Fitting a minibinder to soybean auxin-induced protein 6B

This site on auxin-induced protein 6B from Glycine max asks a binder to handle several chemistries at once: an acidic helix, a patch of leucine and valine side chains, and loops with exposed backbone groups. Here a helical minibinder of 74 residues lies across all three. Everything said below about structures and binding comes from computational prediction, with nothing measured.

Target sequence: MGFRLPGIRKASFSANQASSKAVDVEKGYLAVYVGEKMRRFVIPVSYLNKPSFQDLLSQAEEEFGYHHPNGGLTIPCSEDVFQHITSFLN

Starting binder: NLPGESKEARKERKMKFLRLLAKDIVASVKKNGLGDFREEIISAFTNIVYRMMKDFPKEDADKVIDEFIKELFQ

Structure prediction before any mutation:
């Protein structure tokens, strides 16, 4: 329904990126798909090597286990946790 | 942690997750032309595997990493 500007452009451009899937991403970036709704975010490749991002992946696997949808880099954590952790990585 | 899960079952669950993560990363690298970032990505995935499998034999972690590297360069 409408755009909202809380949490800024990280979340707000997902609608456009959903139509692109994981195909058309700026060089040095990765598309990731988060949560049960598989919301698409775009992150720098460097995030993969950040300790807090690695903790996010480990905690997500421990909490949610084994369900892993197809279609790009998938992270089984909530959108809120993802946005919170990544807000500290810019 | 799942209720009633043995240590071996926990290892297999983590290895399954890491293998799926690896396939997702490989697919992203190939689709988005990230070949120039392969070394950084290998380092990152290696760290993720060792972090998640710290309680399990290194050889099991290394197997996951080796599979990833082979797929990345196919």
């Amino acid at each position: 329904m409408g755009f909202r500007l809380p949490g800024i452009r990280k979340a707000s451009f997902s609608a456009n990126q959903a139509s692109s899937k994981a195909v058309d991403v700026e060089k040095g970036y990765l598309a990731v798909y988060v949560g049960e709704k598989m919301r698409r975010f775009v992150i720098p490749v460097s995030y993969l090597n950040k300790p807090s991002f690695q903790d996010l992946l480990s905690q997500a696997e421990e909490e949610f286990g084994y369900h892993h949808p197809n279609g790009g880099l998938t992270i089984p954590c909530s959108e809120d946790v993802f946005q919170h952790i990544t807000s500290f990585l810019n | 942690n799942l209720p009633g899960e043995s240590k071996e079952a926990r290892k297999e669950r983590k290895m399954k997750f890491l293998r799926l993560l690896a396939k997702d990363i490989v697919a992203s690298v190939k689709k988005n032309g990230l070949g120039d970032f392969r070394e950084e990505i290998i380092s990152a995935f290696t760290n993720i595997v060792y972090r998640m499998m710290k309680d399990f034999p290194k050889e099991d972690a290394d197997k996951v990493i080796d599979e990833f590297i082979k797929e990345l360069f196919q």

Each candidate is made from the working design, meaning the best so far, and compared with it.

The first candidate is I41Y, in the binder's second helix, where Ile41 rests against target Val45. The replacement leaves predicted affinity about as is. Tyr41 meets the same valine while binder Leu34 loses it, so the larger ring seems to offer no net gain. Ile41 stays.

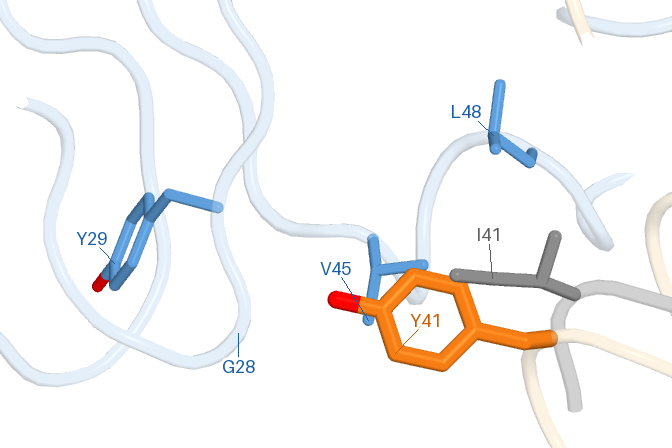
I41Y near target Val45 and Leu48, with the old side chain gray, the new one orange and target residues blue. Each close-up shows one of several predicted models, with close polar atoms joined by dashes; the text goes by what most predictions agree on, which may be fewer bonds.

S43E changes a second-helix serine that only grazes target Asn49. With this replacement, the complex is expected to form more readily, and Glu43 enters the working design. It still hardly reaches Asn49, so its own contacts don't explain the gain. Elsewhere, binder Arg13 adds a salt bridge to target Glu62, and binder Ile25 meets target Leu73.

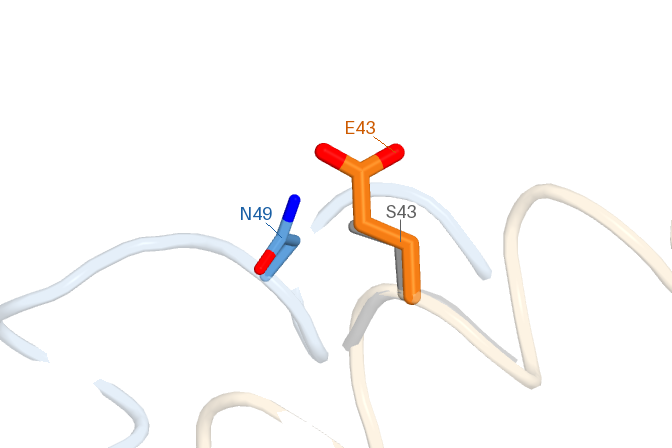
S43E beside target Asn49.

K7P replaces a first-helix lysine with no lasting target contact. Following K7P, the modelled complex is about equally stable, and Lys7 stays. Proline makes no steady contact either, and may be tolerated because it sits near the start of the helix.

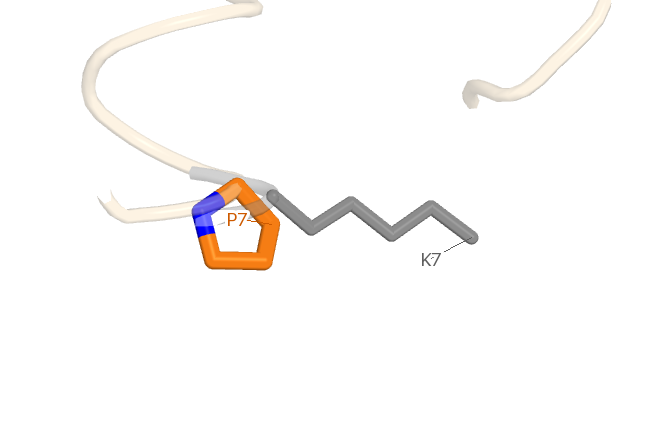
K7P, with no target residue close enough to draw.

D24T alters a first-helix aspartate that hydrogen-bonds to target His68 and lies against target Gly72 and Leu73. Per the model, D24T probably lowers affinity, so Asp24 remains. Threonine keeps only the Leu73 contact, suggesting that the carboxylate's bond to histidine helps hold this target loop.

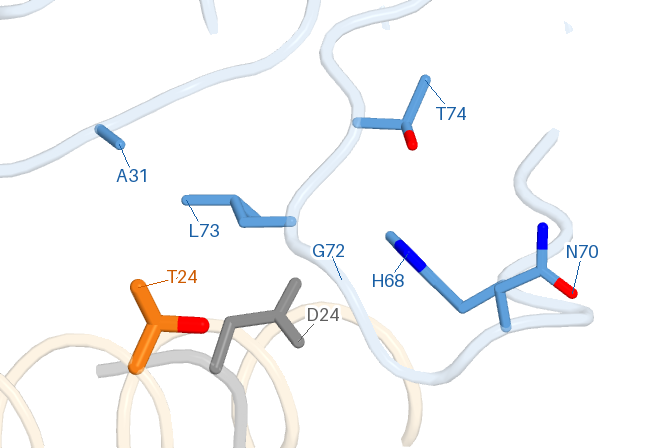
D24T among target His68, Gly72 and Leu73.

K14R changes a first-helix lysine that forms salt bridges with target Glu61 and Glu62. The predicted complex holds together much as before, and Lys14 is retained. Arginine makes both bridges, so either cation appears to suit, although binder Arg10 and Arg13 lose theirs to Glu62.

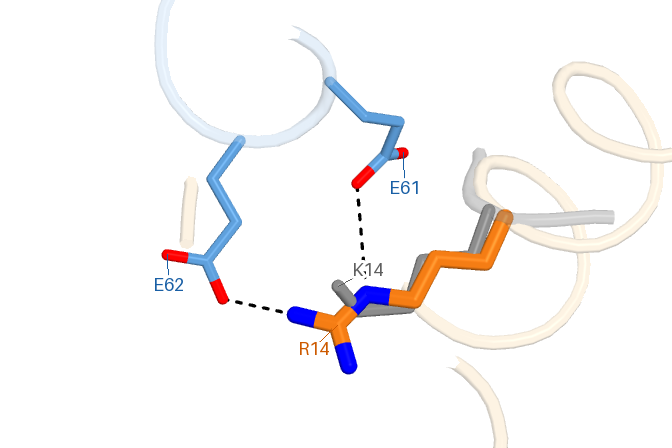
K14R facing target Glu61 and Glu62.

Next is L20N+E43S+R51K. Binder Leu20 brushes target Tyr66 and His68, and binder Glu43 brushes target Asn49. Arg51, in the binder's second helix, hydrogen-bonds to target Gln54 and pairs with target Asp55. This combination weakens predicted affinity and is dropped. The binder shifts, its Asn20 meets His68, and its Lys51 keeps the salt bridge but lacks the hydrogen bond. That loss may matter, as may undoing S43E.

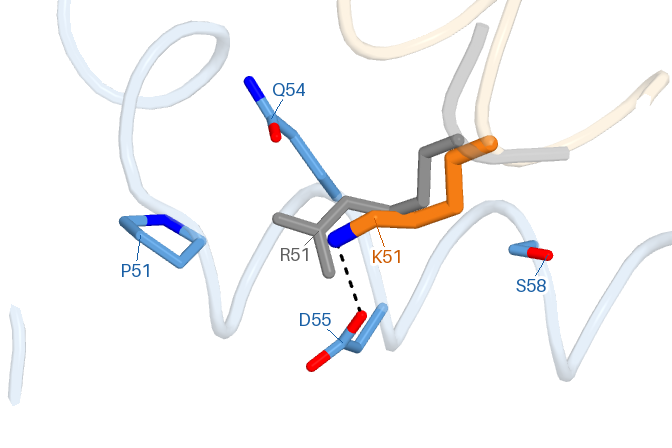
R51K near target Gln54, Asp55 and Ser58.

E43N changes only the binder glutamate at the edge of target Asn49. If the binder undergoes E43N, the complex is predicted to form about as readily, so Glu43 stays. Asparagine makes the same marginal contact, which suggests that negative charge is not essential here.

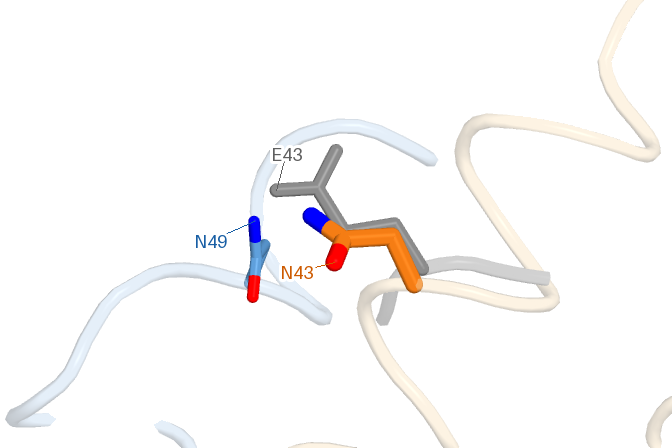
E43N beside target Asn49.

In N1K+I25F+S28H, binder Asn1 bonds through its backbone to target Glu62, binder Ile25 touches target Leu73, and binder Ser28 skims target Leu30 and the Gly71 to Leu73 loop. Following these replacements, the computed complex is about as stable, and none is kept. Lys1 preserves the backbone bond, Phe25 reaches target Leu48 instead, and His28 contacts target Val25, Tyr29 and Leu30. Losses elsewhere, including binder Asp24's packing against Leu73, may offset the gains.

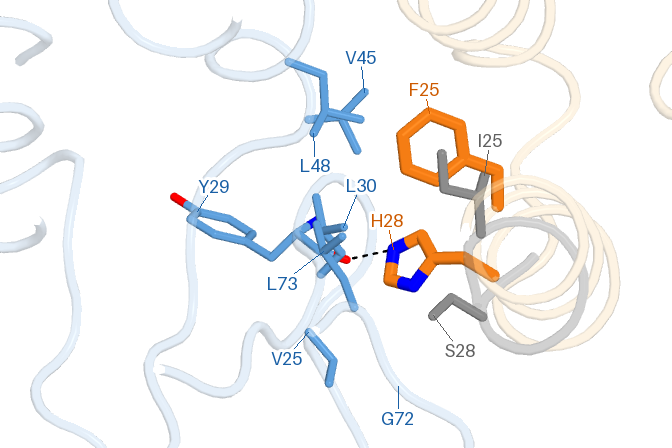
S28H and I25F near target Tyr29, Leu30, Leu48 and Leu73.

F17K+A27H+N32R+E43A mostly concerns the first helix. Binder Phe17 leans on target Glu61, binder Ala27 has no steady partner, binder Asn32 bonds to the backbone of target Ala22, and binder Glu43 grazes target Asn49. Per the model, the set probably lowers affinity, and it is discarded. In a shifted pose, Lys17, His27 and Arg32 all bond to target backbone, but Arg32 sits near target Arg40. Charge repulsion, the missing aromatic ring and the loss of Glu43 could each contribute.

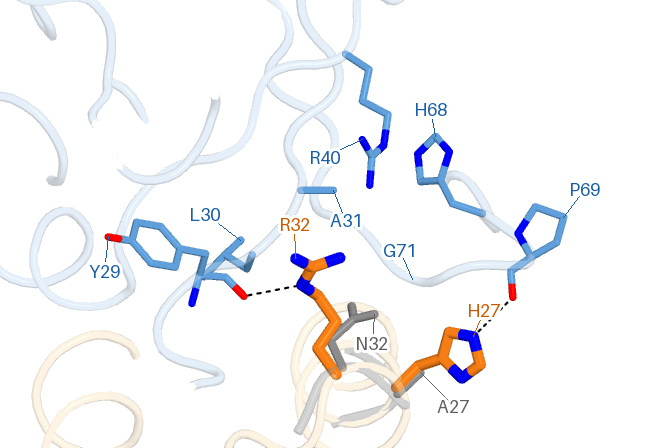
N32R and A27H near target Tyr29, Arg40 and Pro69, with the old binder laid onto the new pose.

R13N shortens a first-helix arginine that bridges to target Glu61 and Glu62 and bonds to the Glu61 backbone. The modelled complex stays about as strong, and Arg13 remains. Asparagine scarcely reaches Glu61, so neighboring binder Lys14 may supply enough positive charge.

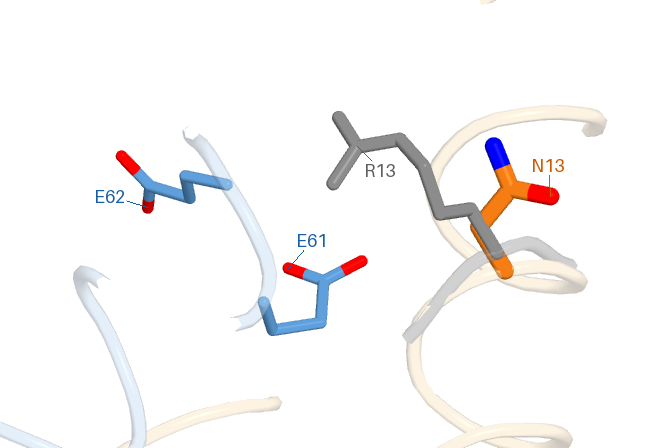
R13N facing target Glu61 and Glu62.

E40N replaces a second-helix glutamate in faint contact with target Val45 and Ser46. It slightly weakens predicted affinity and is left out. Asn40 has no steady target contact, and binder Ile25 loses target Leu73. Perhaps the longer side chain helps seat this edge, though the evidence is thin.

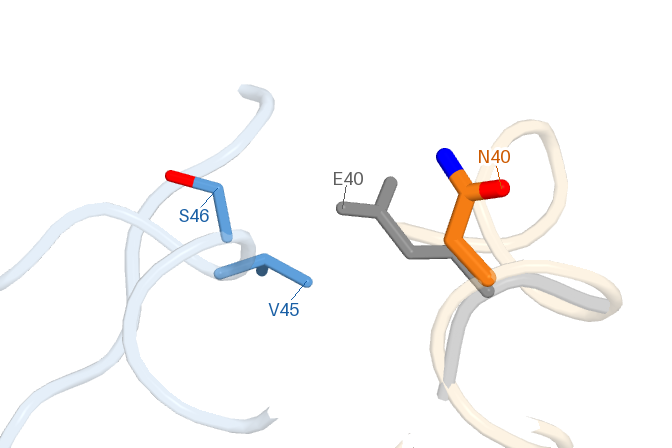
E40N near target Val45 and Ser46.

D24L+S28M+N32L+R51H changes four polar binder residues. Asp24 bonds to target His68, Ser28 skims target Leu30 and Leu73, Asn32 bonds to target Ala22, and Arg51 engages target Gln54 and Asp55. With these replacements, the complex is expected to form far less readily, and the candidate is rejected. The binder cannot be placed reliably, so no new contacts can be read. Removing several hydrogen-bonding groups together is a plausible cause.

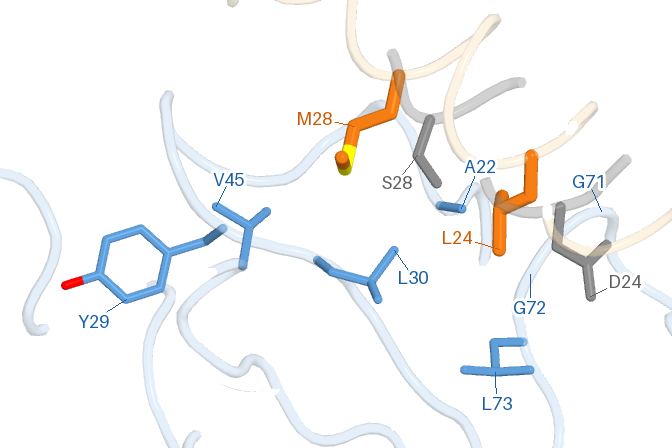
D24L and S28M with target Leu30, Gly72 and Leu73.

In L20N+L34D+E43D+A44T, binder Leu20 and Glu43 have only glancing contacts. Leu34, in a binder loop, covers target Gly28, Leu30 and Val45, and binder Ala44 sits against target Leu48 and Asn49. Following these replacements, the predicted complex is slightly less stable, and none is kept. The pose moves, Asn20 stays marginal, both new aspartates lack steady contacts, and Thr44 keeps alanine's partners. Putting a charge by the hydrophobic patch at binder position 34 is one possible cost.

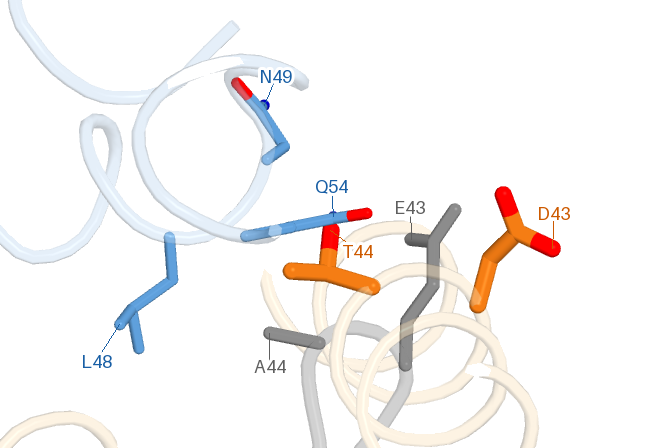
A44T and E43D near target Leu48, Asn49 and Gln54.

F37Y adds a hydroxyl to a binder loop residue lying on target Lys27 and Gly28. Per the model, F37Y probably does not alter affinity, and it is not adopted here. Tyrosine keeps both partners and adds target Val45, while binder Leu34 loses target Leu30. Either ring seems to serve.

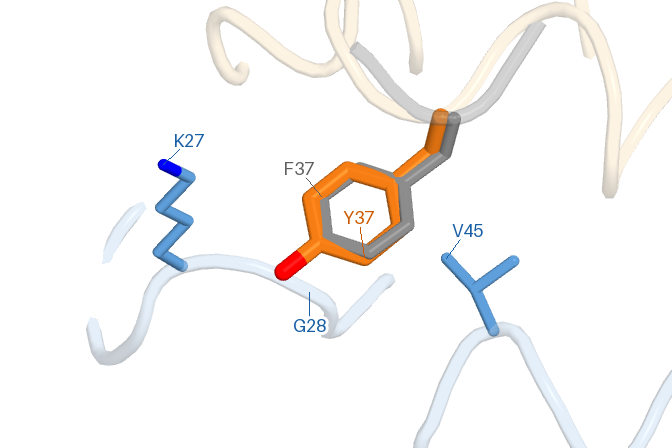
F37Y beside target Lys27, Gly28 and Val45.

In N1P+L21F+N32Q, binder Asn1 bonds to target Glu62, binder Leu21 touches target Leu73, and binder Asn32 bonds to target Ala22. Owing to these replacements, the modelled complex strengthens slightly, and all three join the working design. Pro1 rests on Glu62, Phe21 spans target Leu57 and Leu73, and Gln32 touches target Ala22 and Val25 while bonding to the backbone of target Tyr29. Longer reach from the first helix may help, but no single replacement can be credited.

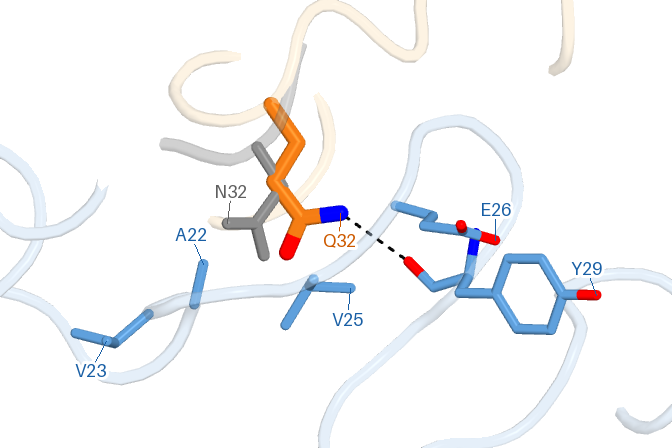
N32Q near target Ala22, Val25 and Tyr29.

In I25L+K30R+F37Y+D60A, binder Ile25 now hardly reaches target Leu73, binder Phe37 lies on target Gly28, and binder Lys30 and Asp60 have no steady target partners. The set improves predicted affinity and is carried forward. Leu25 nestles among target Leu30, Leu48 and Leu73, Tyr37 adds target Lys27, and Arg30 and Ala60 remain unengaged. Binder Lys16 also gains a hydrogen bond to target Tyr66. Better filling of the leucine patch is an attractive explanation, especially as F37Y alone changed little earlier, but I25L is not tested separately.

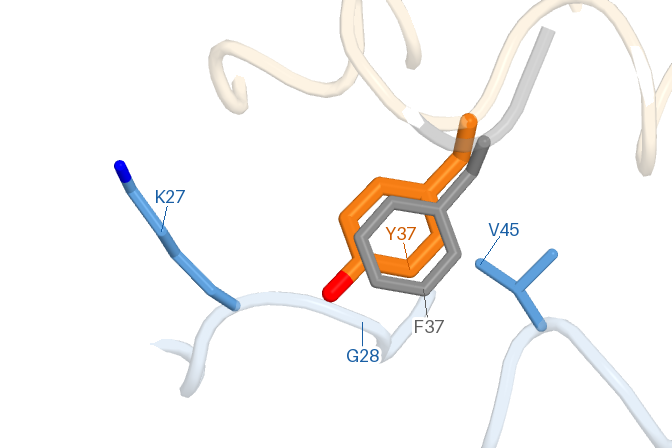
F37Y in this combination, near target Lys27, Gly28 and Val45.

A44T, now alone, enlarges the second-helix alanine that sits against target Leu48 and Asn49. If the binder undergoes A44T, the complex is predicted to form far less readily, so Ala44 stays. Threonine touches the same residues, but binder Leu25 loses Leu48, and target Tyr66 loses its hydrogen bond to binder Lys16 and its contact with binder Phe17. A beta-branched side chain may crowd a close fit. The milder result for the earlier combination containing A44T could reflect its shifted pose and different neighbors.

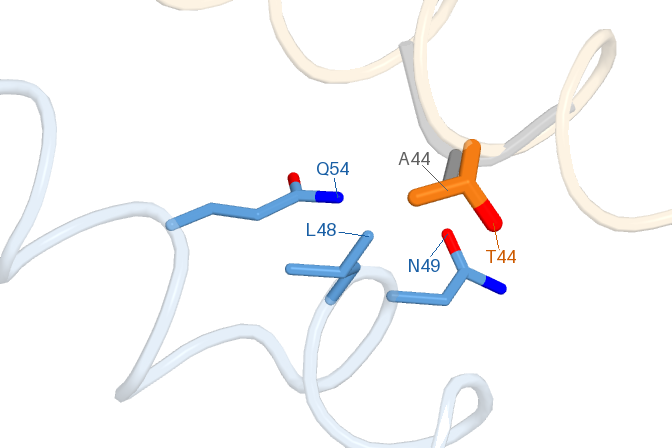
A44T beside target Leu48, Asn49 and Gln54.

The best design overall carries N1P+L21F+I25L+K30R+N32Q+F37Y+S43E+D60A. It is predicted to bind far better than the starting binder, with moderate confidence in the modelled interface.

Final binder: PLPGESKEARKERKMKFLRLFAKDLVASVRKQGLGDYREEIIEAFTNIVYRMMKDFPKEAADKVIDEFIKELFQ

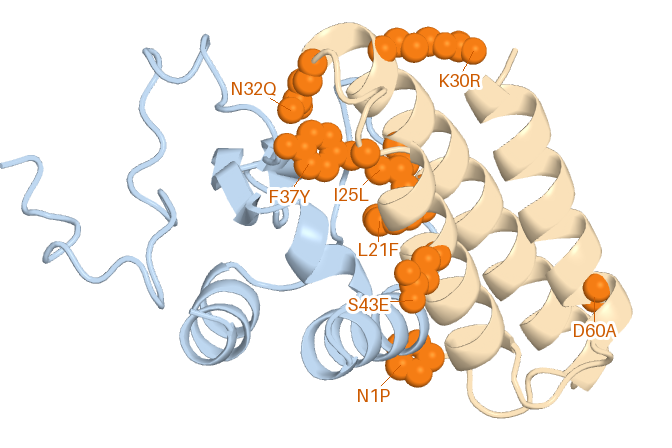
The whole final complex, with the target pale blue, the binder pale orange and side chains that differ from the start as orange spheres.

The predictions favor a hydrophobic center with polar anchors around it. In the best design, binder Phe21, Leu25, Leu34, Ile41 and Ile48 cover target Leu30, Val45, Leu48, Leu57 and Leu73, with a small alanine at binder position 44. Binder Asp24 bonds to target His68, binder Arg51 holds target Gln54 and Asp55, and binder Gln32 reaches the backbone of the target strand. Cations at binder positions 10, 13 and 14 face target Glu61 and Glu62, though Arg13 alone appears dispensable. Binder position 37 accepts phenylalanine or tyrosine, position 40 slightly prefers glutamate to asparagine, and position 43 favors glutamate or asparagine over serine for unclear reasons.

The clearest things to avoid are threonine at binder positions 44 and 24. On weaker evidence from combined replacements, the predictions also disfavor stripping several polar anchors together, putting charges in place of binder Phe17 or Leu34, and setting a binder arginine beside target Arg40.